# Shaping a minibinder against a SAM-dependent methyltransferase

The target is a SAM-dependent methyltransferase from Actinomycetes: MTATAANYVWLDERYPALAEAYCFTLVHNLPPSDLLARRRGQTEPSQTGTAAIADSAFDRPGRSDNARQFIAMTTVGDRTLLLEPNGYLGVTEEEALSTSAGTRWVSHFVNINGLDSFLWAEDTAKRLTFEPGLPDHRWRTTPDELLDAMHHSGFQFWDETSDTAEPVATEAAFALAEHLTGVRITPELLQDTTFVCGSAEIR

The starting binder has 84 residues: MTMKEIRFRLLRIILKHNPPEALEEFLEKTFELVLEVKTLEEIKEVLEFAYELFVELSGDNEEAVEEFRKIVEEDFEEFLEEYQ

This is the structural model for those sequences.
């Protein structure tokens, strides 16, 4: 069965702090050590579960020069999952573009200001960018290629539903990422994984 | 009241009173600033910038500016009361 937002309703129930501010990236053909190296990263001690890594992520200052982004990584199948509690590296297009050579890079993000973003980059091409909360507005080289999958995933298009939509955009973003990558994120993955942790340059 | 709800209301006001190109300009000019928000003080800074940009985009449309101002001030105050 193809994933939908309904497959991800557990996120807000079980991980409300993560659901409020995160960046998830799934990248094909780029192991954690190579990903860290491409970002001039520094290794930090491994940590188990998203609760343990959240405090490390909250030490990041806002817009400071030469800031480093806390990142946590694991392998899921033939993909690397890059998790950033309260981060945004995965949806920074210049960084994603430079890191995505020879890969498929799929990221989505939410922050405390209510911004969300979904990014599909592949082999240094920006294929699709949009805000999950505003799916009618889509950009880049193939802005309509995933439109059927987006409807199936459960995104709420403003032209089709105007004023009472419940916000399932985050859950739909997880479902669309699963469509693109074949990887389902589960509560057990978030709880039980020992992540390879580090910090990466952003600008 | 959540910041997602506030953002949706602001974007809807932009589209209510302006052509789609104004929304595109608003999103383009605010994206990097909003992307990096991690604190309440940064939310306030972004909302102040967003209001100034909307006034520039909406020109003499006093109704639109007042609707936007109410969200930035009144809805945000409601958000702050619940956030603590």
């Amino acid at each position: 069965m193809t994933a939908t937002a309904a497959n991800y309703v557990w996120l807000d129930e079980r991980y409300p702090a993560l659901a409020e501010a995160y960046c998830f990236t799934l990248v094909h053909n780029l192991p954690p050590s190579d990903l860290l190296a491409r970002r001039r990263g520094q290794t930090e001690p491994s940590q188990t579960g998203t609760a343990a890594i959240a405090d490390s992520a909250f030490d990041r200052p806002g817009r400071s020069d030469n800031a480093r982004q806390f990142i946590a990584m694991t392998t899921v199948g033939d993909r690397t999952l890059l998790l950033e509690p309260n981060g945004y590296l995965g949806v920074t297009e210049e960084e994603a573009l430079s890191t995505s050579a020879g890969t498929r890079w799929v990221s989505h993000f939410v922050n405390i200001n209510g911004l969300d973003s979904f990014l599909w980059a592949e082999d240094t091409a920006k294929r699709l960018t949009f805000e999950p909360g505003l799916p009618d507005h889509r950009w880049r080289t193939t802005p309509d290629e995933l439109l059927d999958a987006m409807h199936h995933s459960g995104f709420q298009f403003w032209d089709e539903t105007s004023d009472t939509a419940e916000p399932v955009a985050t859950e739909a973003a997880f479902a669309l990422a699963e469509h693109l990558t074949g990887v389902r994120i589960t509560p057990e993955l978030l709880q039980d994984t020992t992540f390879v942790c580090g910090s990466a340059e952003i600008r | 009241m959540t910041m997602k709800e506030i953002r949706f209301r602001l974007l809807r006001i932009i589209l209510k009173h302006n052509p789609p190109e104004a929304l595109e300009e608003f999103l383009e000019k605010t994206f990097e600033l909003v992307l990096e928000v991690k604190t309440l003080e940064e939310i306030k800074e972004v909302l102040e910038f967003a209001y100034e940009l909307f006034v520039e985009l909406s020109g003499d449309n006093e109704e639109a500016v007042e609707e936007f101002r109410k969200i930035v001030e009144e809805d945000f105050e409601e958000f702050l009361e619940e956030y603590q």

The site combines strand residues of the target, including Phe109, Asn111 and Leu115, with loops bearing Arg63, Tyr88, Glu131, Leu134 and Trp158. Every structure and effect here is computed, and none is measured. Each candidate is built from and compared with the template, the best design so far.

## The first helix, the second helix and the loop beyond

The first candidate puts glutamine in place of the binder's Arg7 and arginine in place of Lys38. Arg7 lies against the target's Leu115 and forms a salt bridge with Glu131, while Lys38 rests on the target's Asn86 and Tyr88. Predicted affinity decreases sharply, and no reliable pose emerges. Neutral glutamine cannot keep the salt bridge, but either replacement could be responsible.

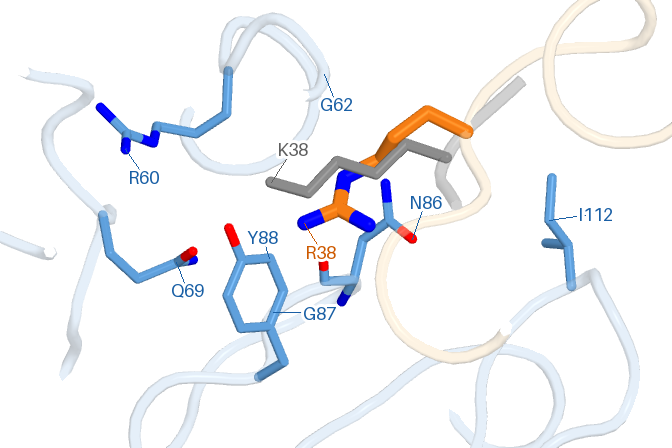
Arginine in place of Lys38, overlaid on the earlier pose near the target's Asn86 and Tyr88, with the old side chain gray, the new one orange and target residues blue. Throughout, dashed lines are the polar contacts of just the one model drawn; the text goes by what most predictions agree on, which may be fewer bonds.

Next comes threonine in place of Leu23, a second-helix residue that grazes the target's Leu134. I'd call this a heavy loser for predicted binding, with no convincing placement on the target. So light a contact hardly explains that. Threonine is more polar and less suited to helices, so the binder's own fold may suffer.

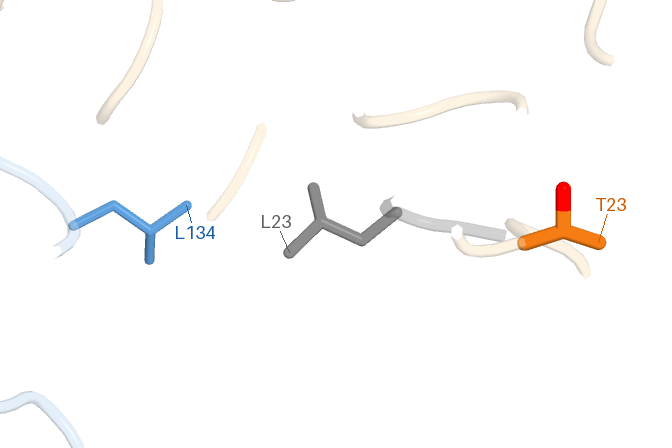
Threonine in place of Leu23, overlaid on the earlier pose beside the target's Leu134.

Glycine in place of Lys38 removes the loop side chain that meets the target's Asn86 and Tyr88. This is expected to weaken the complex greatly, leaving the pose uncertain. Lost packing and a more flexible loop are both plausible causes.

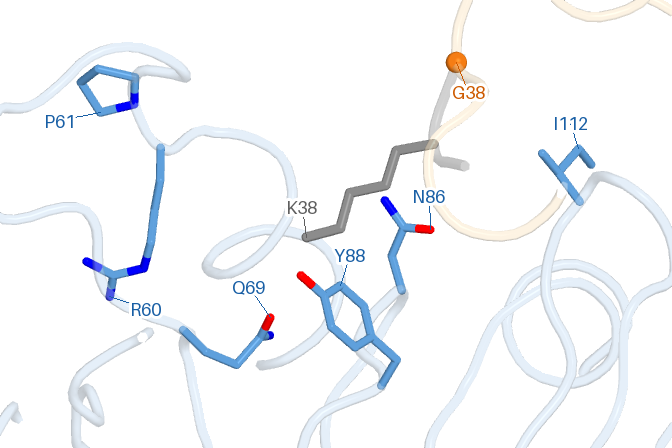
Glycine in place of Lys38, near the target's Asn86 and Tyr88.

Serine in place of Leu35 shrinks a second-helix residue that touches the target's Tyr88, Phe109 and Leu115 and hydrogen-bonds to Asn111 through its backbone. Think of it as neutral for predicted binding, and the template stays. Serine keeps the Phe109 contact and the backbone bond, suggesting that leucine's greasy bulk is dispensable.

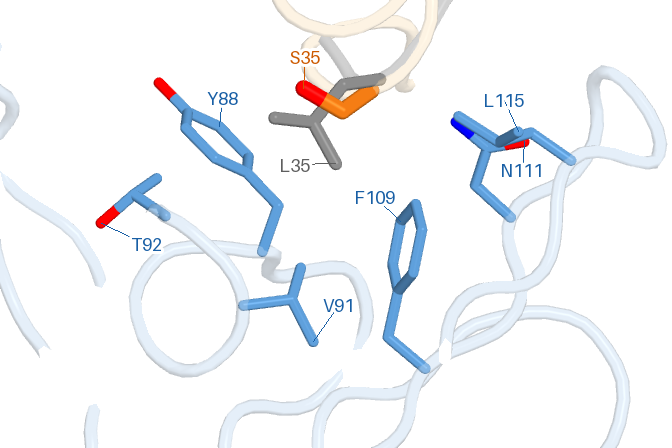
Serine in place of Leu35, with the target's Tyr88, Phe109, Asn111 and Leu115.

The next candidate has phenylalanine in place of both Leu11 and Leu23, and lysine in place of Arg12. Both leucines brush the target's Leu134, and Leu11 also skims Glu131 and Trp158. Arg12 meets the target's Trp158 and bonds to the Ser162 backbone. With these replacements, modelled binding goes far down.

Phe11 packs against the target's Leu134, His137 and Trp158, and Lys12 keeps arginine's partners. However, Phe23 finds no lasting contact and the binder's Met3 leaves the target's Ile112. The larger rings may shift how the helices sit.

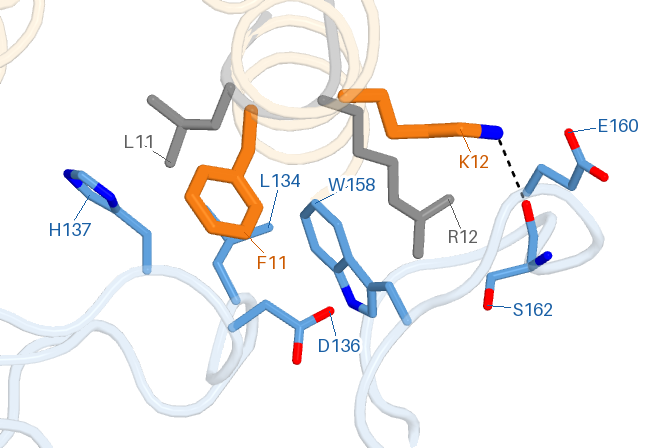
Lysine in place of Arg12 and phenylalanine in place of Leu11, near the target's Leu134, His137 and Trp158, with the old binder overlaid on the new pose.

## The third and fourth helices

Alanine in place of Val46 trims a third-helix residue at the fringe of the target's Asn113. Predicted binding improves, and this becomes the template. Ala46 touches Asn113 just as lightly, so contacts don't explain the gain. Alanine favors helices more than valine does and may steady the fold.

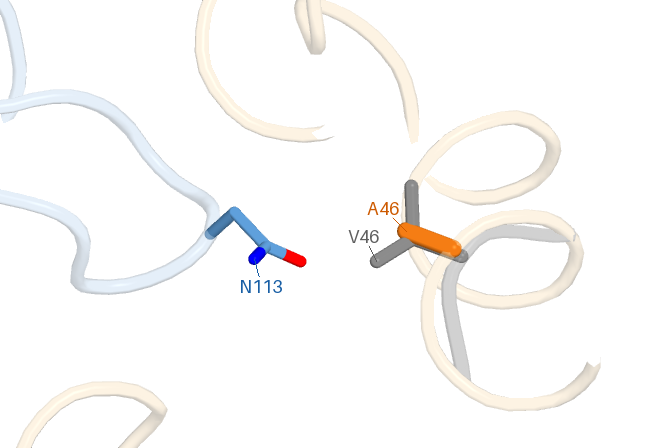
Alanine in place of Val46, beside the target's Asn113.

Leucine in place of Glu82 changes a fourth-helix residue with no lasting target contact. Predicted affinity falls steeply relative to the template, and no dependable pose remains. The interface offers no explanation, though swapping a charge for a greasy group could disturb the binder itself.

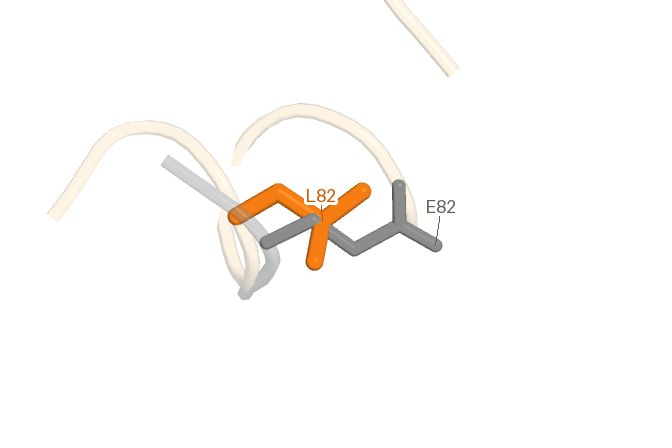
Leucine in place of Glu82, with no target residue near enough to show.

## The surfaces facing Asn111 and Trp158

This candidate combines phenylalanine in place of Leu11, asparagine in place of Leu23 and glutamate in place of Val34. Leu11 skims the target's Glu131, Leu134 and Trp158, and Leu23 now rests on His137. Val34 sits against the target's Asn113 and Leu115, its backbone bonded to Asn111. I'd call the set a major loser for modelled binding, with no credible pose. A charge beside Leu115 could be costly, but positions 11 and 23 are also suspects.

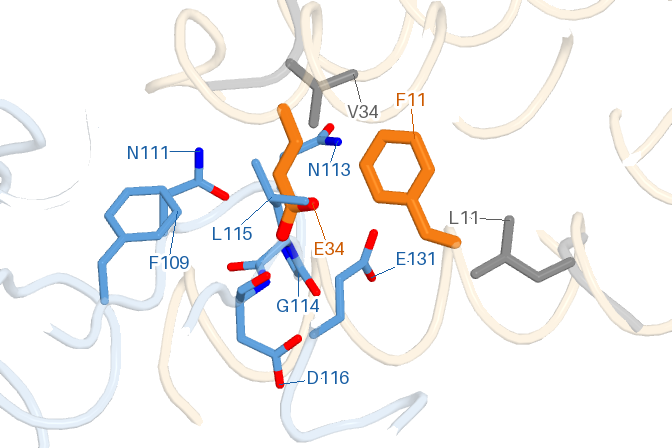
Glutamate in place of Val34 and phenylalanine in place of Leu11, overlaid on the earlier pose near the target's Asn111, Leu115 and Glu131.

Now take glycine in place of Val34 and lysine in place of Leu35. Both old side chains touch the target's Leu115, with Val34 also reaching Asn113 and Leu35 reaching Tyr88 and Phe109. The pair is expected to strengthen the complex, and it enters the template.

Both backbone bonds to the target's Asn111 survive, and Lys35 lies along Tyr88, although the binder's Lys38 leaves that ring. The binder's Phe31 moves from the target's Leu115 to Phe109 and Ser117. Less bulk may let the helix settle differently, but neither replacement can take sole credit.

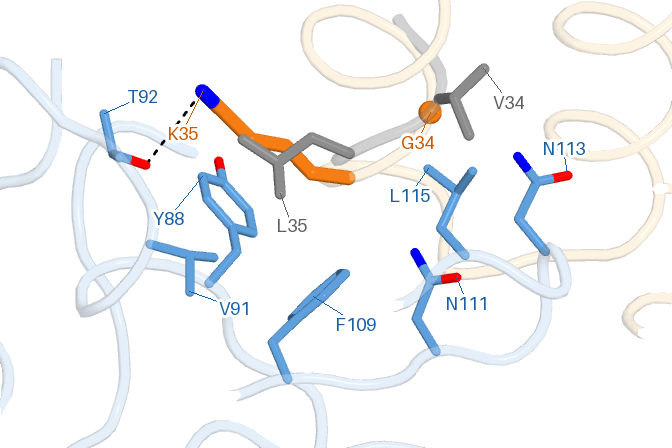
Lysine in place of Leu35 and glycine in place of Val34, with the target's Tyr88, Phe109, Asn111 and Leu115.

Next are glutamate in place of Arg12, arginine in place of Phe31 and tyrosine in place of Lys35. The old residues meet the target at Trp158 and Asp163, at Phe109 and Ser117, and at Tyr88 and Asn111, respectively. Think of this as a predicted downgrade.

Tyr35 spreads across the target's Tyr88, Val91, Phe109 and Leu115 and hydrogen-bonds to Ser117. Yet Arg31 only brushes Leu115, Glu12 loses Asp163, and the binder's Leu23 and Leu27 leave the target's Leu134 and Trp139. Those losses may outweigh the tyrosine's packing.

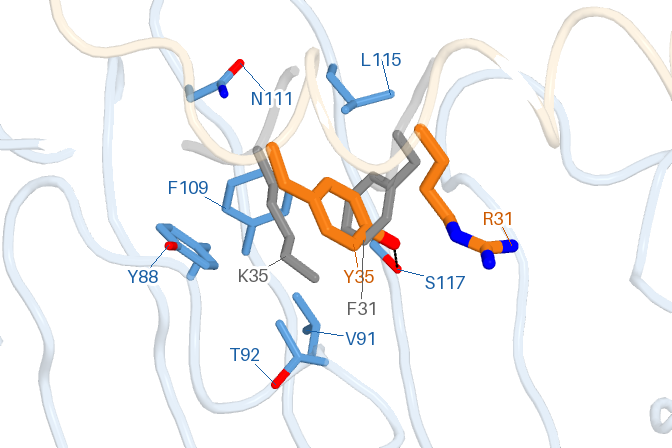
Tyrosine in place of Lys35 and arginine in place of Phe31, near the target's Tyr88, Phe109 and Ser117.

Another candidate carries valine in place of Phe8, isoleucine in place of Thr30 and aspartate in place of Glu36. In the template, these respectively press on the target's Trp158, graze Leu115 and touch Tyr88. With them applied, computed binding goes down. Asp36 adds contact with the target's Arg63 and Ile30 changes little, but Val8 trades Trp158 for Gly133. The binder's Leu11 also loses Trp158, so poorer coverage of that ring may be the cost.

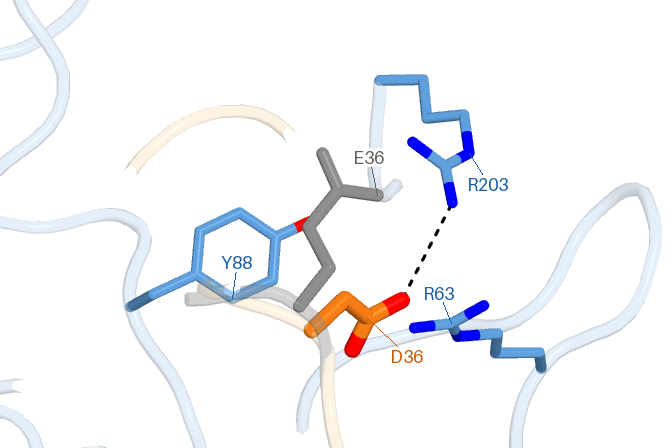
Aspartate in place of Glu36, with the target's Arg63 and Tyr88.

Consider glutamate in place of Arg7, serine in place of Thr30 and histidine in place of Lys35. Arg7 pairs with the target's Glu131, Thr30 skims Leu115, and Lys35 meets Tyr88 and Asn111. Predicted binding deteriorates badly, and the binder has no trustworthy pose. Glu7 would face the target's Glu131 with a like charge, a likely but unisolated cause.

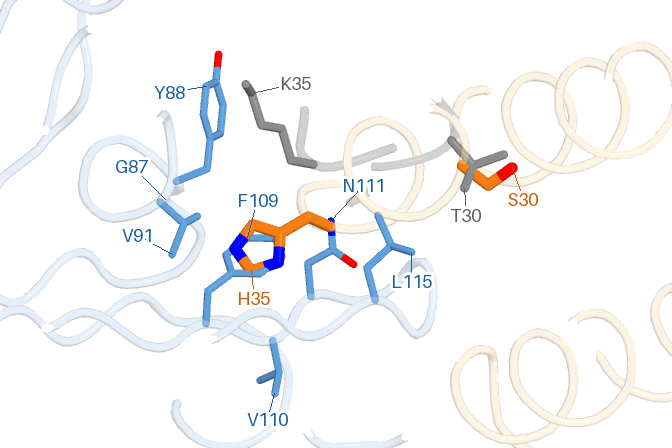
Histidine in place of Lys35 and serine in place of Thr30, overlaid on the earlier pose near the target's Tyr88, Asn111 and Leu115.

## The loops around Gly133, Trp139 and Arg63

Here the binder gets glutamine in place of Phe8, arginine in place of Glu24 and serine in place of Glu36. Phe8 rests on the target's Trp158, Glu24 packs against and hydrogen-bonds to Trp139, and Glu36 touches Tyr88. Predicted affinity increases, and all three replacements join the template.

Gln8 keeps the target's Trp158 while its amide bonds to the Gly133 backbone. Ser36 stays on Tyr88, and the binder's Glu42 gains a salt bridge with the target's Arg63. Arg24 remains on Trp139 but loses the hydrogen bond and nears the target's positive Arg140. The new polar links may drive the gain, with Arg24 possibly just a passenger.

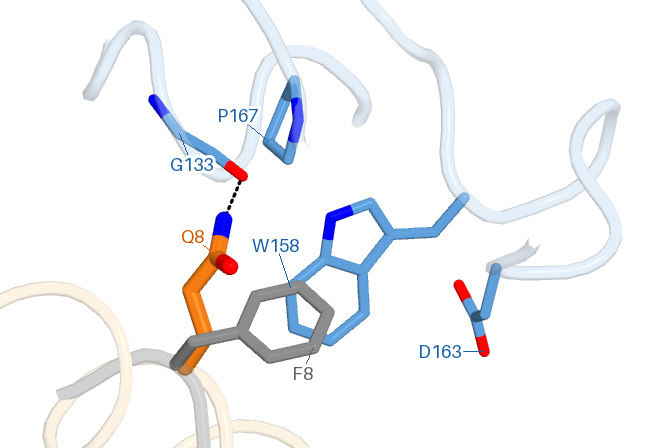
Glutamine in place of Phe8, with the target's Gly133 and Trp158.

Lysine in place of Gln8 and methionine in place of Glu42 alter the residues bonded to the target's Gly133 and Arg63. I'd call the pair neutral for predicted binding, so the template stands. Both bonds disappear, but Lys8 still lies on Trp158 and Met42 on Arg63. Packing by long side chains may be enough, which tempers the case for those polar links.

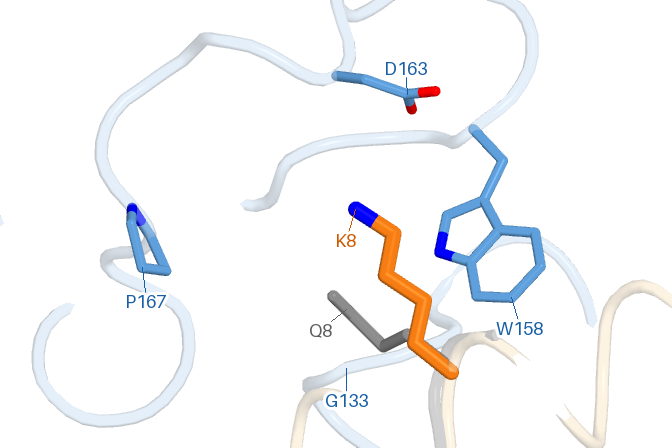
Lysine in place of Gln8, near the target's Gly133 and Trp158.

Next come serine in place of Met3, phenylalanine in place of Gln8 and tryptophan in place of Glu42. Met3 touches the target's Asn113, Gln8 meets Gly133 and Trp158, and Glu42 pairs with Arg63. These replacements are expected to weaken the complex severely.

Ser3 gains hydrogen bonds to the target's backbone at Ile112 and Gly114, but Phe8 loses the Gly133 bond and Trp42 hardly reaches Arg63. Since earlier templates carry Phe8, the other replacements or the combination seem likelier causes.

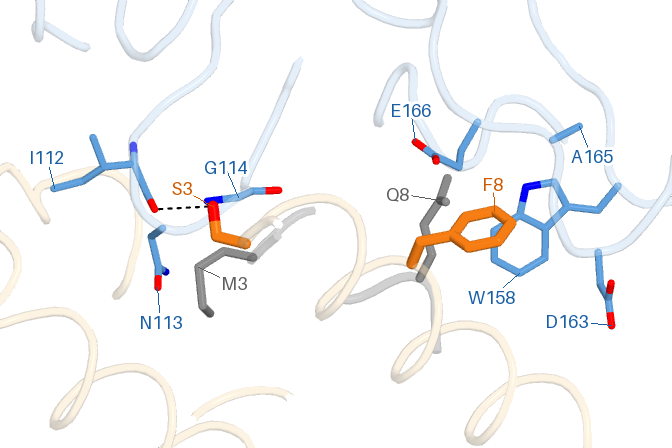
Serine in place of Met3 and phenylalanine in place of Gln8, near the target's Ile112, Asn113, Gly114 and Trp158.

## Helix contacts near Glu131 and Asn111

This candidate has proline in place of Arg7 and arginine in place of both Lys35 and Ile43. Arg7 engages the target's Leu115 and Glu131, Lys35 meets Tyr88 and bonds to Thr92 and Asn111, and Ile43 touches Ile112. Think of it as a large predicted downgrade.

Pro7 touches only the target's Gly114, Arg35 gains Phe109 but loses Thr92, and Arg43 bonds to the Ile112 backbone. The binder's Gln8 and Leu15 also leave the target's Trp158 and His137. Proline probably distorts the first helix as well as removing the salt bridge.

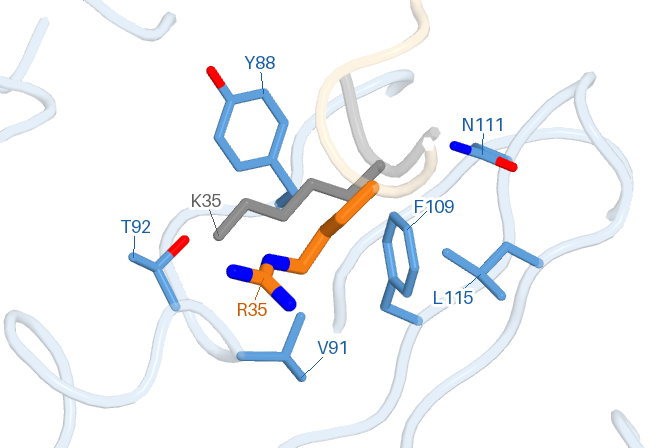
Arginine in place of Lys35, with the target's Tyr88, Thr92, Phe109 and Asn111.

Now try glutamate in place of Gln8, glutamine in place of Leu33 and tryptophan in place of Gly34. Gln8 meets the target's Gly133 and Trp158, Leu33 has no lasting partner there, and Gly34 bonds to Asn111 through its backbone. With these changes, modelled binding drops a long way and no pose is convincing. Tryptophan may crowd the approach to Asn111, and glutamate cannot donate glutamine's hydrogen bond, but the effects cannot be separated.

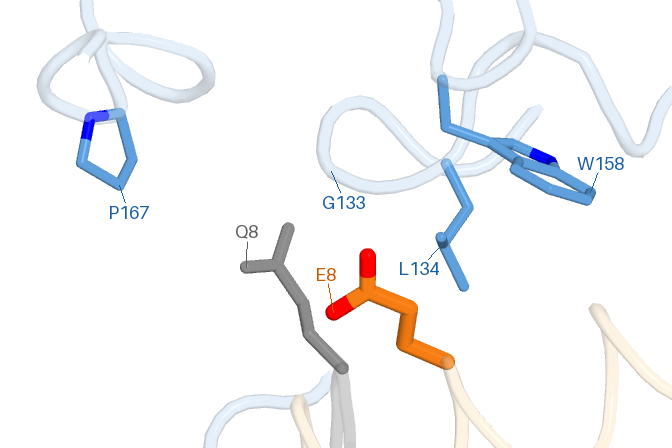
Glutamate in place of Gln8, near the target's Gly133, Leu134 and Trp158.

## What this target wants

The best design carries Gln8, Arg24, Gly34, Lys35, Ser36 and Ala46. It has a confidently modelled interface and is predicted to bind far better than the start: MTMKEIRQRLLRIILKHNPPEALREFLEKTFELGKSVKTLEEIKEALEFAYELFVELSGDNEEAVEEFRKIVEEDFEEFLEEYQ

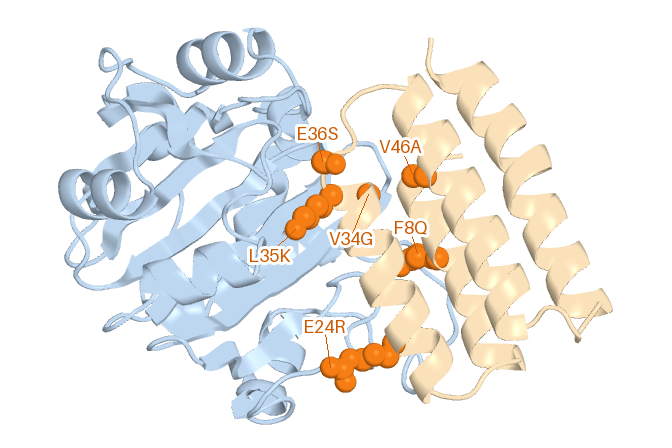
The final complex, with the target pale blue, the binder pale orange and side chains that differ from the start as orange spheres.

On the binder's first helix, the predictions favor Arg7 opposite the target's Glu131, although it is never replaced alone. They also favor covering the target's Trp158 with Leu11, Arg12, Leu15 and a long side chain at position 8, such as glutamine or lysine.

On the second helix, they favor leucine at 23 against the target's Leu134 and His137, and phenylalanine at 31 against Phe109. Glycine at 34 and lysine at 35 suit the approach to the target's Asn111, where backbone bonds seem to matter more than bulk. Further along, they favor Lys38 beside the target's Asn86, glutamate or methionine at 42 against Arg63, and alanine at 46.

The predictions argue directly against threonine at binder position 23, glycine at 38 and leucine at 82. With less certainty, since these come in combinations, they discourage losing the positive charge at 7, phenylalanine at 11, and bulk or negative charge at 34. New contacts alone are a poor guide, because several candidates gain them while predicted binding falls.